# A two-helix minibinder against Lachnospira barstar

The target is barstar from Lachnospira, an inhibitor of the ribonuclease barnase; the sequence used may be one domain of the protein.

Target sequence: MQKYSHTLTIDGNNFNDLEGFYNEIARVFTDGSFPIGHNLDALNDLLIGGNGVYKVGEPVLIRWENANKSKIDLGYNATANYYDSRMKKCHPSNRAIFQKNLDDAKSYTGDTLFDIICKMLDQNKDLIHNCNLVLL

Starting binder, 64 residues: SVKLTEEEEREKEKFIKKLKRILKILERRLSQVDPDDEEDRAYIIQLRFKESNIREQIEELEAL

The site centres on a target helix carrying D41, A42, D45, L46 and I48. It is flanked by one loop containing F34 to G37 and another containing G49 to G52, K55 and V56, with K89, L127 and I128 also nearby. The binder meets this surface with two helices.

All structures and binding outcomes here come from computer prediction, and none has been measured experimentally. Each candidate carries one substitution in the binder and is compared with the running best, initially the starting design.

## Target D45 and the glycine-rich loop

The first candidate, R29Y, ranks far worse than the starting design. Binder R29, in helix 1, lies against target D41 and D45 and forms a salt bridge with D45. With tyrosine there, the complex cannot be modelled reliably. The likely cause is the loss of a positive charge facing this acidic patch, and arginine stays.

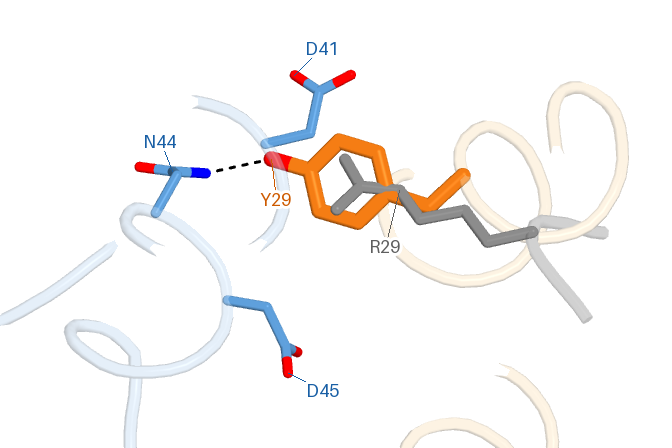
R29Y beside target D41, N44 and D45, with the old side chain in gray, the new one in orange and target residues in blue. These views use one predicted model apiece and draw its polar contacts as dashes; the discussion ignores those that don't recur across predictions.

F49H, in helix 2, improves predicted binding. The phenylalanine touches target F34, N51 and G52, whereas the histidine touches only F34, and binder I45 gains contact with target P35. Since the position gives up contacts, a plausible reading is that a smaller side chain lets the helix settle more comfortably against the loops. This candidate becomes the running best.

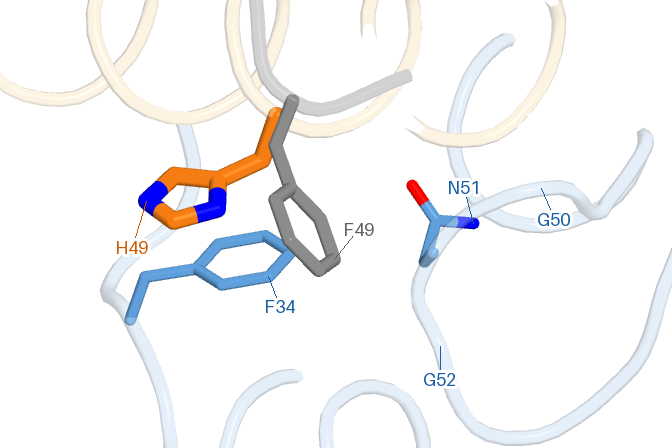
F49H with target F34, G50, N51 and G52.

With R29N, predicted affinity decreases sharply. The arginine's packing and salt bridge with target D45 give way to a complex with no dependable placement of the binder. Asparagine is polar, but short and neutral. Together with the tyrosine result, this suggests that hydrogen-bonding ability cannot replace arginine's charge and reach.

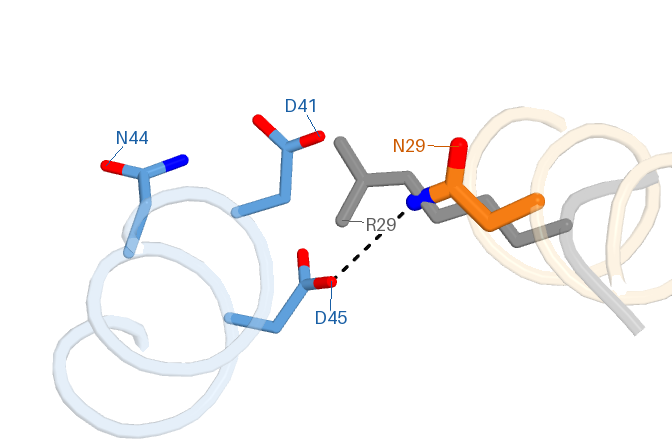
R29N near target D41, N44 and D45.

K50Q, in helix 2, gives a far better predicted binder. Like the lysine, the glutamine hydrogen-bonds to the backbone of target D45 and G49, but it rests against target L46 instead of I48. In helix 1, binder I22 now reaches target I48, L26 reaches D45, and K18 shifts from I128 to L127. Binder Q46 loses its packing against target A42. A neutral amide probably satisfies the backbone without the cost of burying a charge. The running best is now F49H+K50Q.

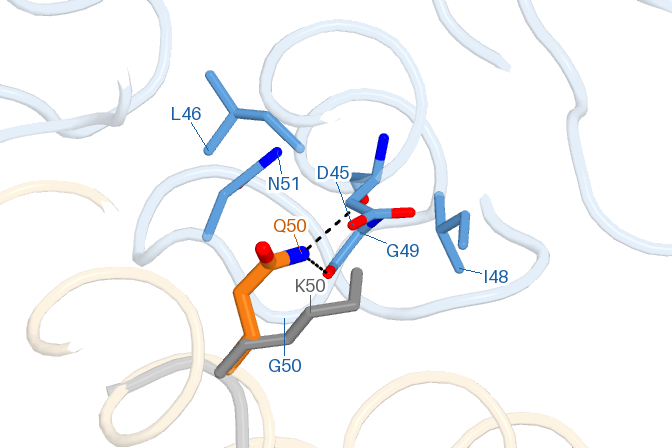
K50Q among target D45, L46, I48, G49, G50 and N51.

Predicted binding is essentially unchanged by L26F. The leucine in helix 1 contacts target D45, and the larger ring also extends to I48. Binder Y43, L47 and Q50 pick up contacts, while K18 stops packing against target L127. The position appears to have room for an aromatic ring without benefiting from it, so leucine is kept.

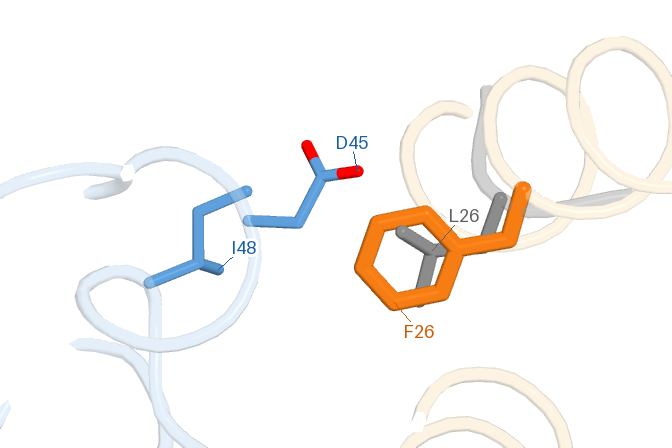
L26F next to target D45 and I48.

Q50I ranks worse. Isoleucine maintains the contact with target L46 and adds G50, but its side chain cannot make glutamine's hydrogen bonds to the backbone of D45 and G49. Leaving those polar groups without their partner probably explains the decline. Across lysine, glutamine and isoleucine, the position seems best served by an uncharged hydrogen-bond donor, and Q50 remains.

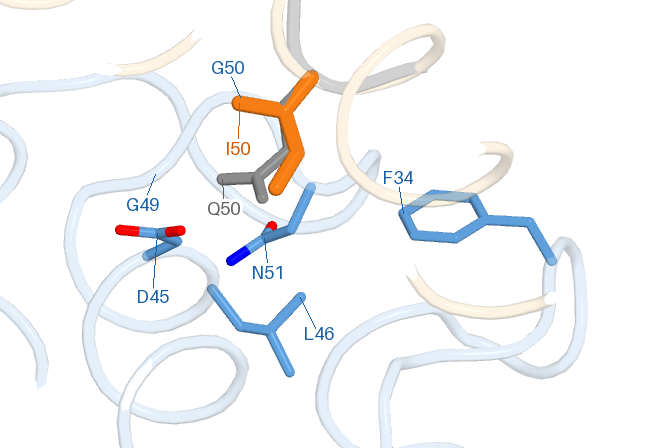
Q50I with target F34, D45, L46, G49, G50 and N51.

## The rim: target P35, V56 and K89

A42V leaves predicted affinity about where it was. Binder A42, early in helix 2, sits against target P35, and valine touches I36 as well. Meanwhile, binder E39 loses its salt bridge to target K89, and binder Q46 parts from target L46. The added hydrophobic contact brings no net advantage and is not adopted.

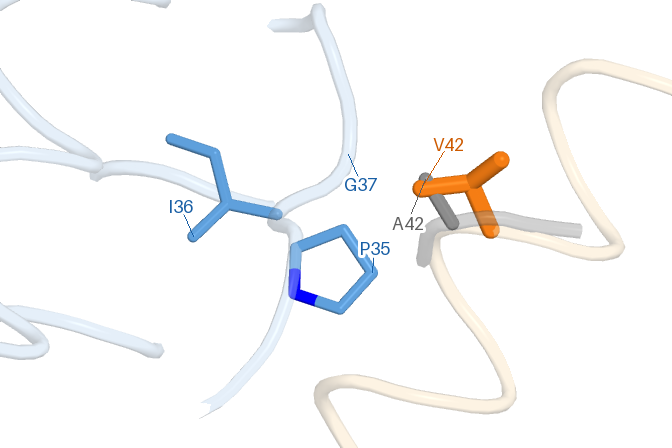
Binder A42V beside target P35, I36 and G37.

The F15L candidate ranks level with the running best. Binder F15, in helix 1, lies on target V56, which the smaller leucine only grazes. This contact seems to contribute little, perhaps because binder L19 and I54 also cover V56. Phenylalanine is retained.

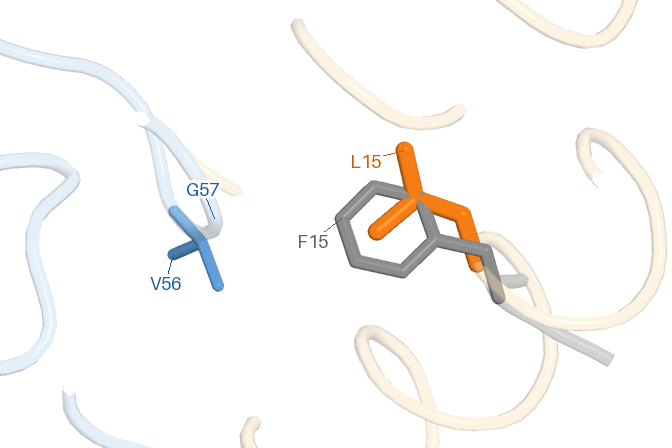
F15L near target V56 and G57.

A42Q makes no appreciable difference to predicted binding. Glutamine rests on target P35, as alanine does, and finds no further partner. With small, branched and longer polar residues all ranking alike, binder position 42 looks like a tolerant edge. It stays alanine.

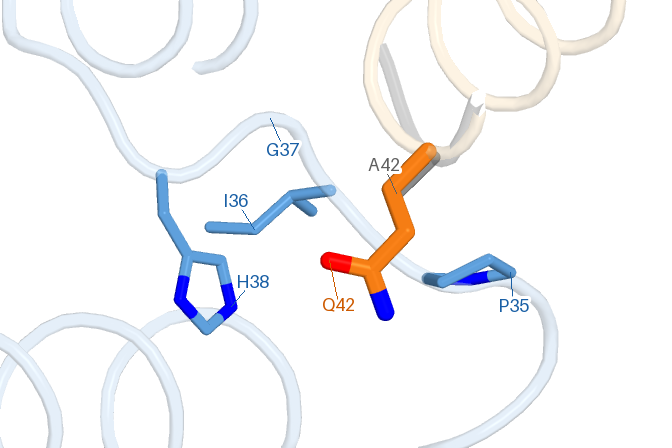
Binder A42Q alongside target P35, I36, G37 and H38.

For E39Q, the ranking again holds steady. Binder E39, in helix 2, forms a salt bridge with target K89, whereas glutamine has no consistent contact with the target. Exposed ion pairs often contribute little because water competes for both charges, which may apply here. The running best keeps E39.

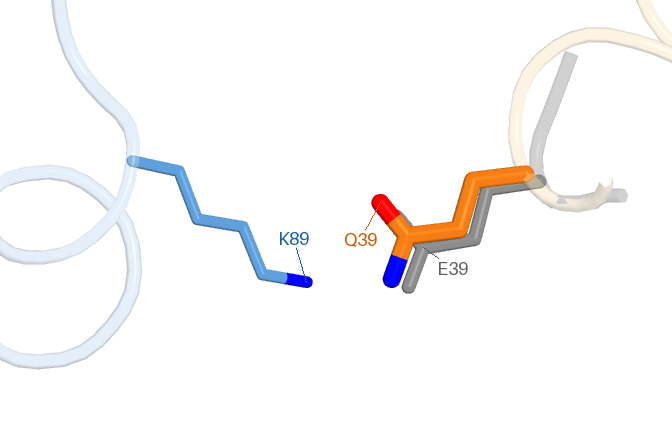
E39Q opposite target K89.

## Helix 2 along the target's loops

Q57I reduces predicted binding. Both residues lie against target K55, but only glutamine hydrogen-bonds to the backbone of target V56. The salt bridge from binder E60 to target K55 also disappears, as do the packing of binder F15 on V56 and of K18 on L127. New contacts from binder I22 and L47 evidently do not compensate. The backbone hydrogen bond may hold this end of the helix in place, and Q57 is kept.

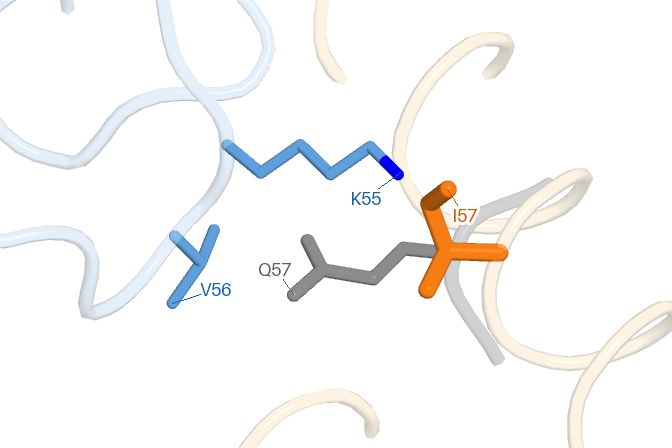
Q57I with target K55 and V56.

N53Y is neither a better nor a poorer predicted binder. The asparagine touches target G50 and hydrogen-bonds to its backbone. Tyrosine gives up that bond but spreads across target G50, N51 and G52. Broader packing may offset the lost polar interaction, and the substitution is not carried forward.

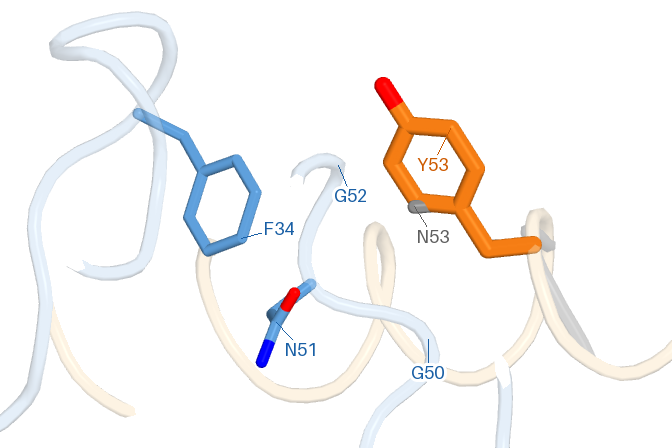
N53Y by target F34, G50, N51 and G52.

With H49V, predicted affinity stays much the same. Valine contacts target F34 just as histidine does. The earlier gain at this position therefore probably reflects removal of the bulky phenylalanine more than any chemistry specific to histidine. H49 remains in the running best.

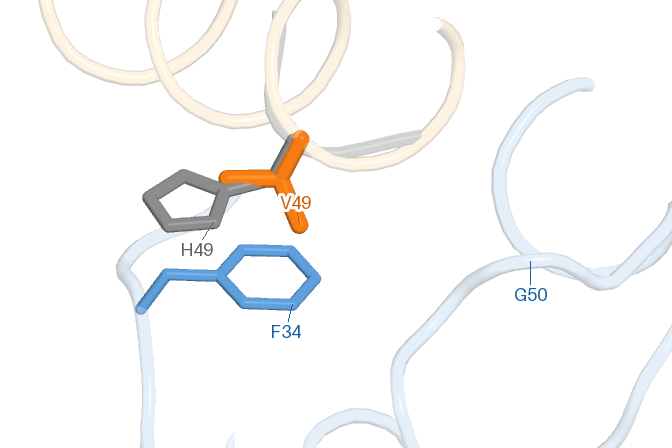
H49V next to target F34 and G50.

## Helix 1 and the surface around target I48

K14A has no clear effect on the ranking. Neither lysine nor alanine at this helix 1 position makes lasting contact with the target, consistent with a side chain outside the interface. Lysine is left in place.

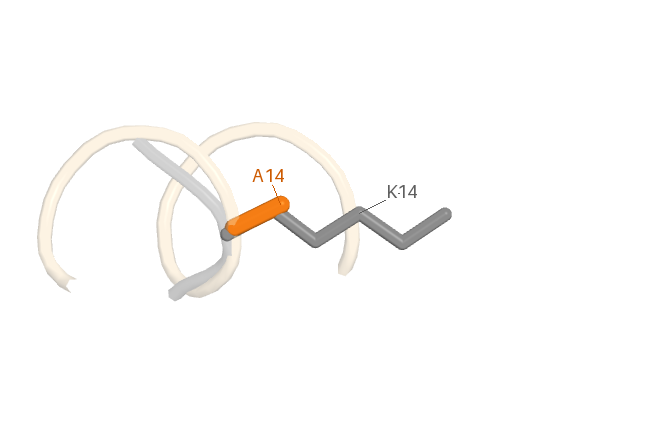
K14A, with no target residue close enough to be drawn.

L26R is a poorer predicted binder. The arginine keeps leucine's contact with target D45 and adds a hydrogen bond to its backbone, but forms no salt bridge. Binder R29 stops packing against D45, and binder I22 and Q46 lose contact with target I128 and L46, respectively. Because phenylalanine is tolerated here, the trouble is more likely charge than bulk, with the new arginine perhaps disturbing R29. Leucine stays.

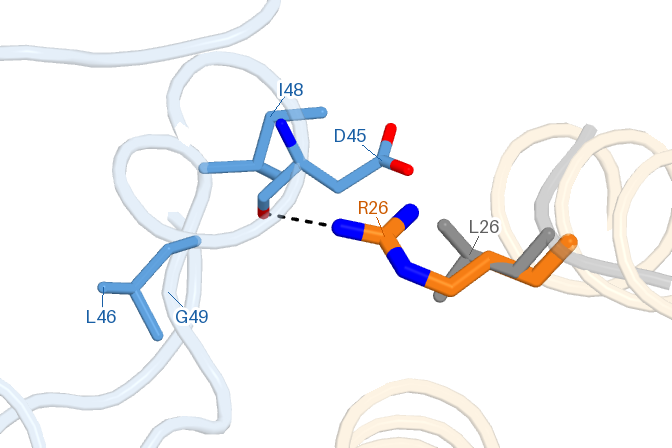
L26R near target D45, L46, I48 and G49.

I54F ranks far worse. Binder I54, in helix 2, lies against target V56, and phenylalanine also reaches I48. Contacts change well beyond the ring: binder Q46 and Q50 both leave target L46, gaining target A42 and N51 respectively, and binder K18 no longer packs against L127. The ring seems too large for this space and probably pushes the helix out of its preferred seat. It is not adopted.

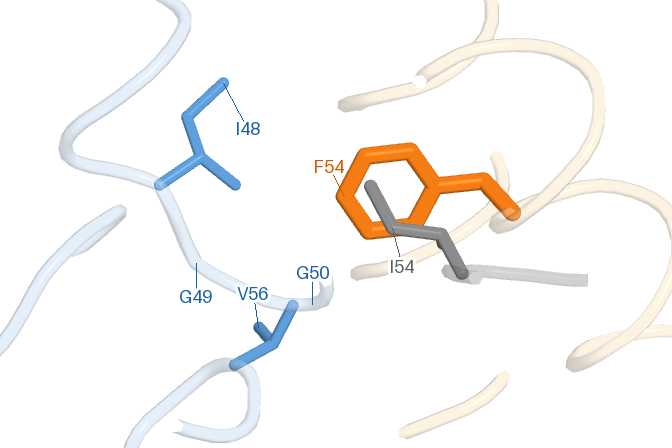
I54F among target I48, G49, G50 and V56.

## The resulting complex

The best design overall is F49H+K50Q. It ranks far better than the starting design, and its interface is predicted with confidence.

Final binder: SVKLTEEEEREKEKFIKKLKRILKILERRLSQVDPDDEEDRAYIIQLRHQESNIREQIEELEAL

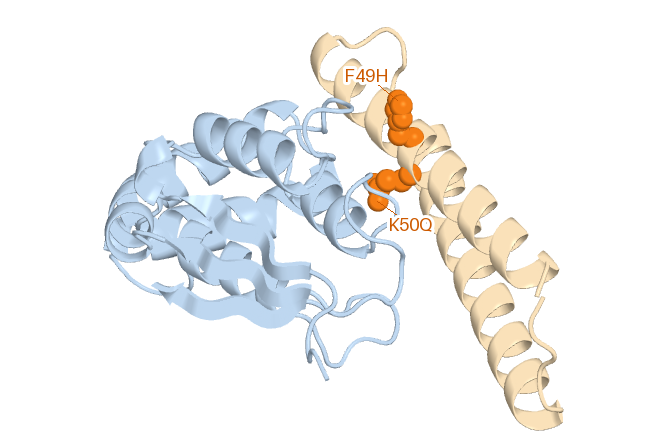
The whole final complex, with the target in pale blue, the binder in pale orange and the side chains that differ from the start as orange spheres.

## What the target asks of a binder

The predictions favor arginine at binder position 29, paired with target D45, and glutamines at positions 50 and 57, hydrogen-bonded to the target backbone at D45 and G49 and at V56, respectively. Binder Y43 and Q46 also make hydrogen bonds, to target D45 and to the G37 and A42 backbone, although their importance is untested.

Around these polar anchors, fit appears to matter more than added contact. The favored binder residues are isoleucine at 54, a hydrophobic residue at 26, and something smaller than phenylalanine, such as histidine or valine, at 49. Positions 14, 15, 39, 42 and 53 tolerate the substitutions tried.

The predictions argue against neutral replacements for R29, lysine at 50, isoleucine at 50 or 57, arginine at 26, and phenylalanine at 49 or, especially, 54.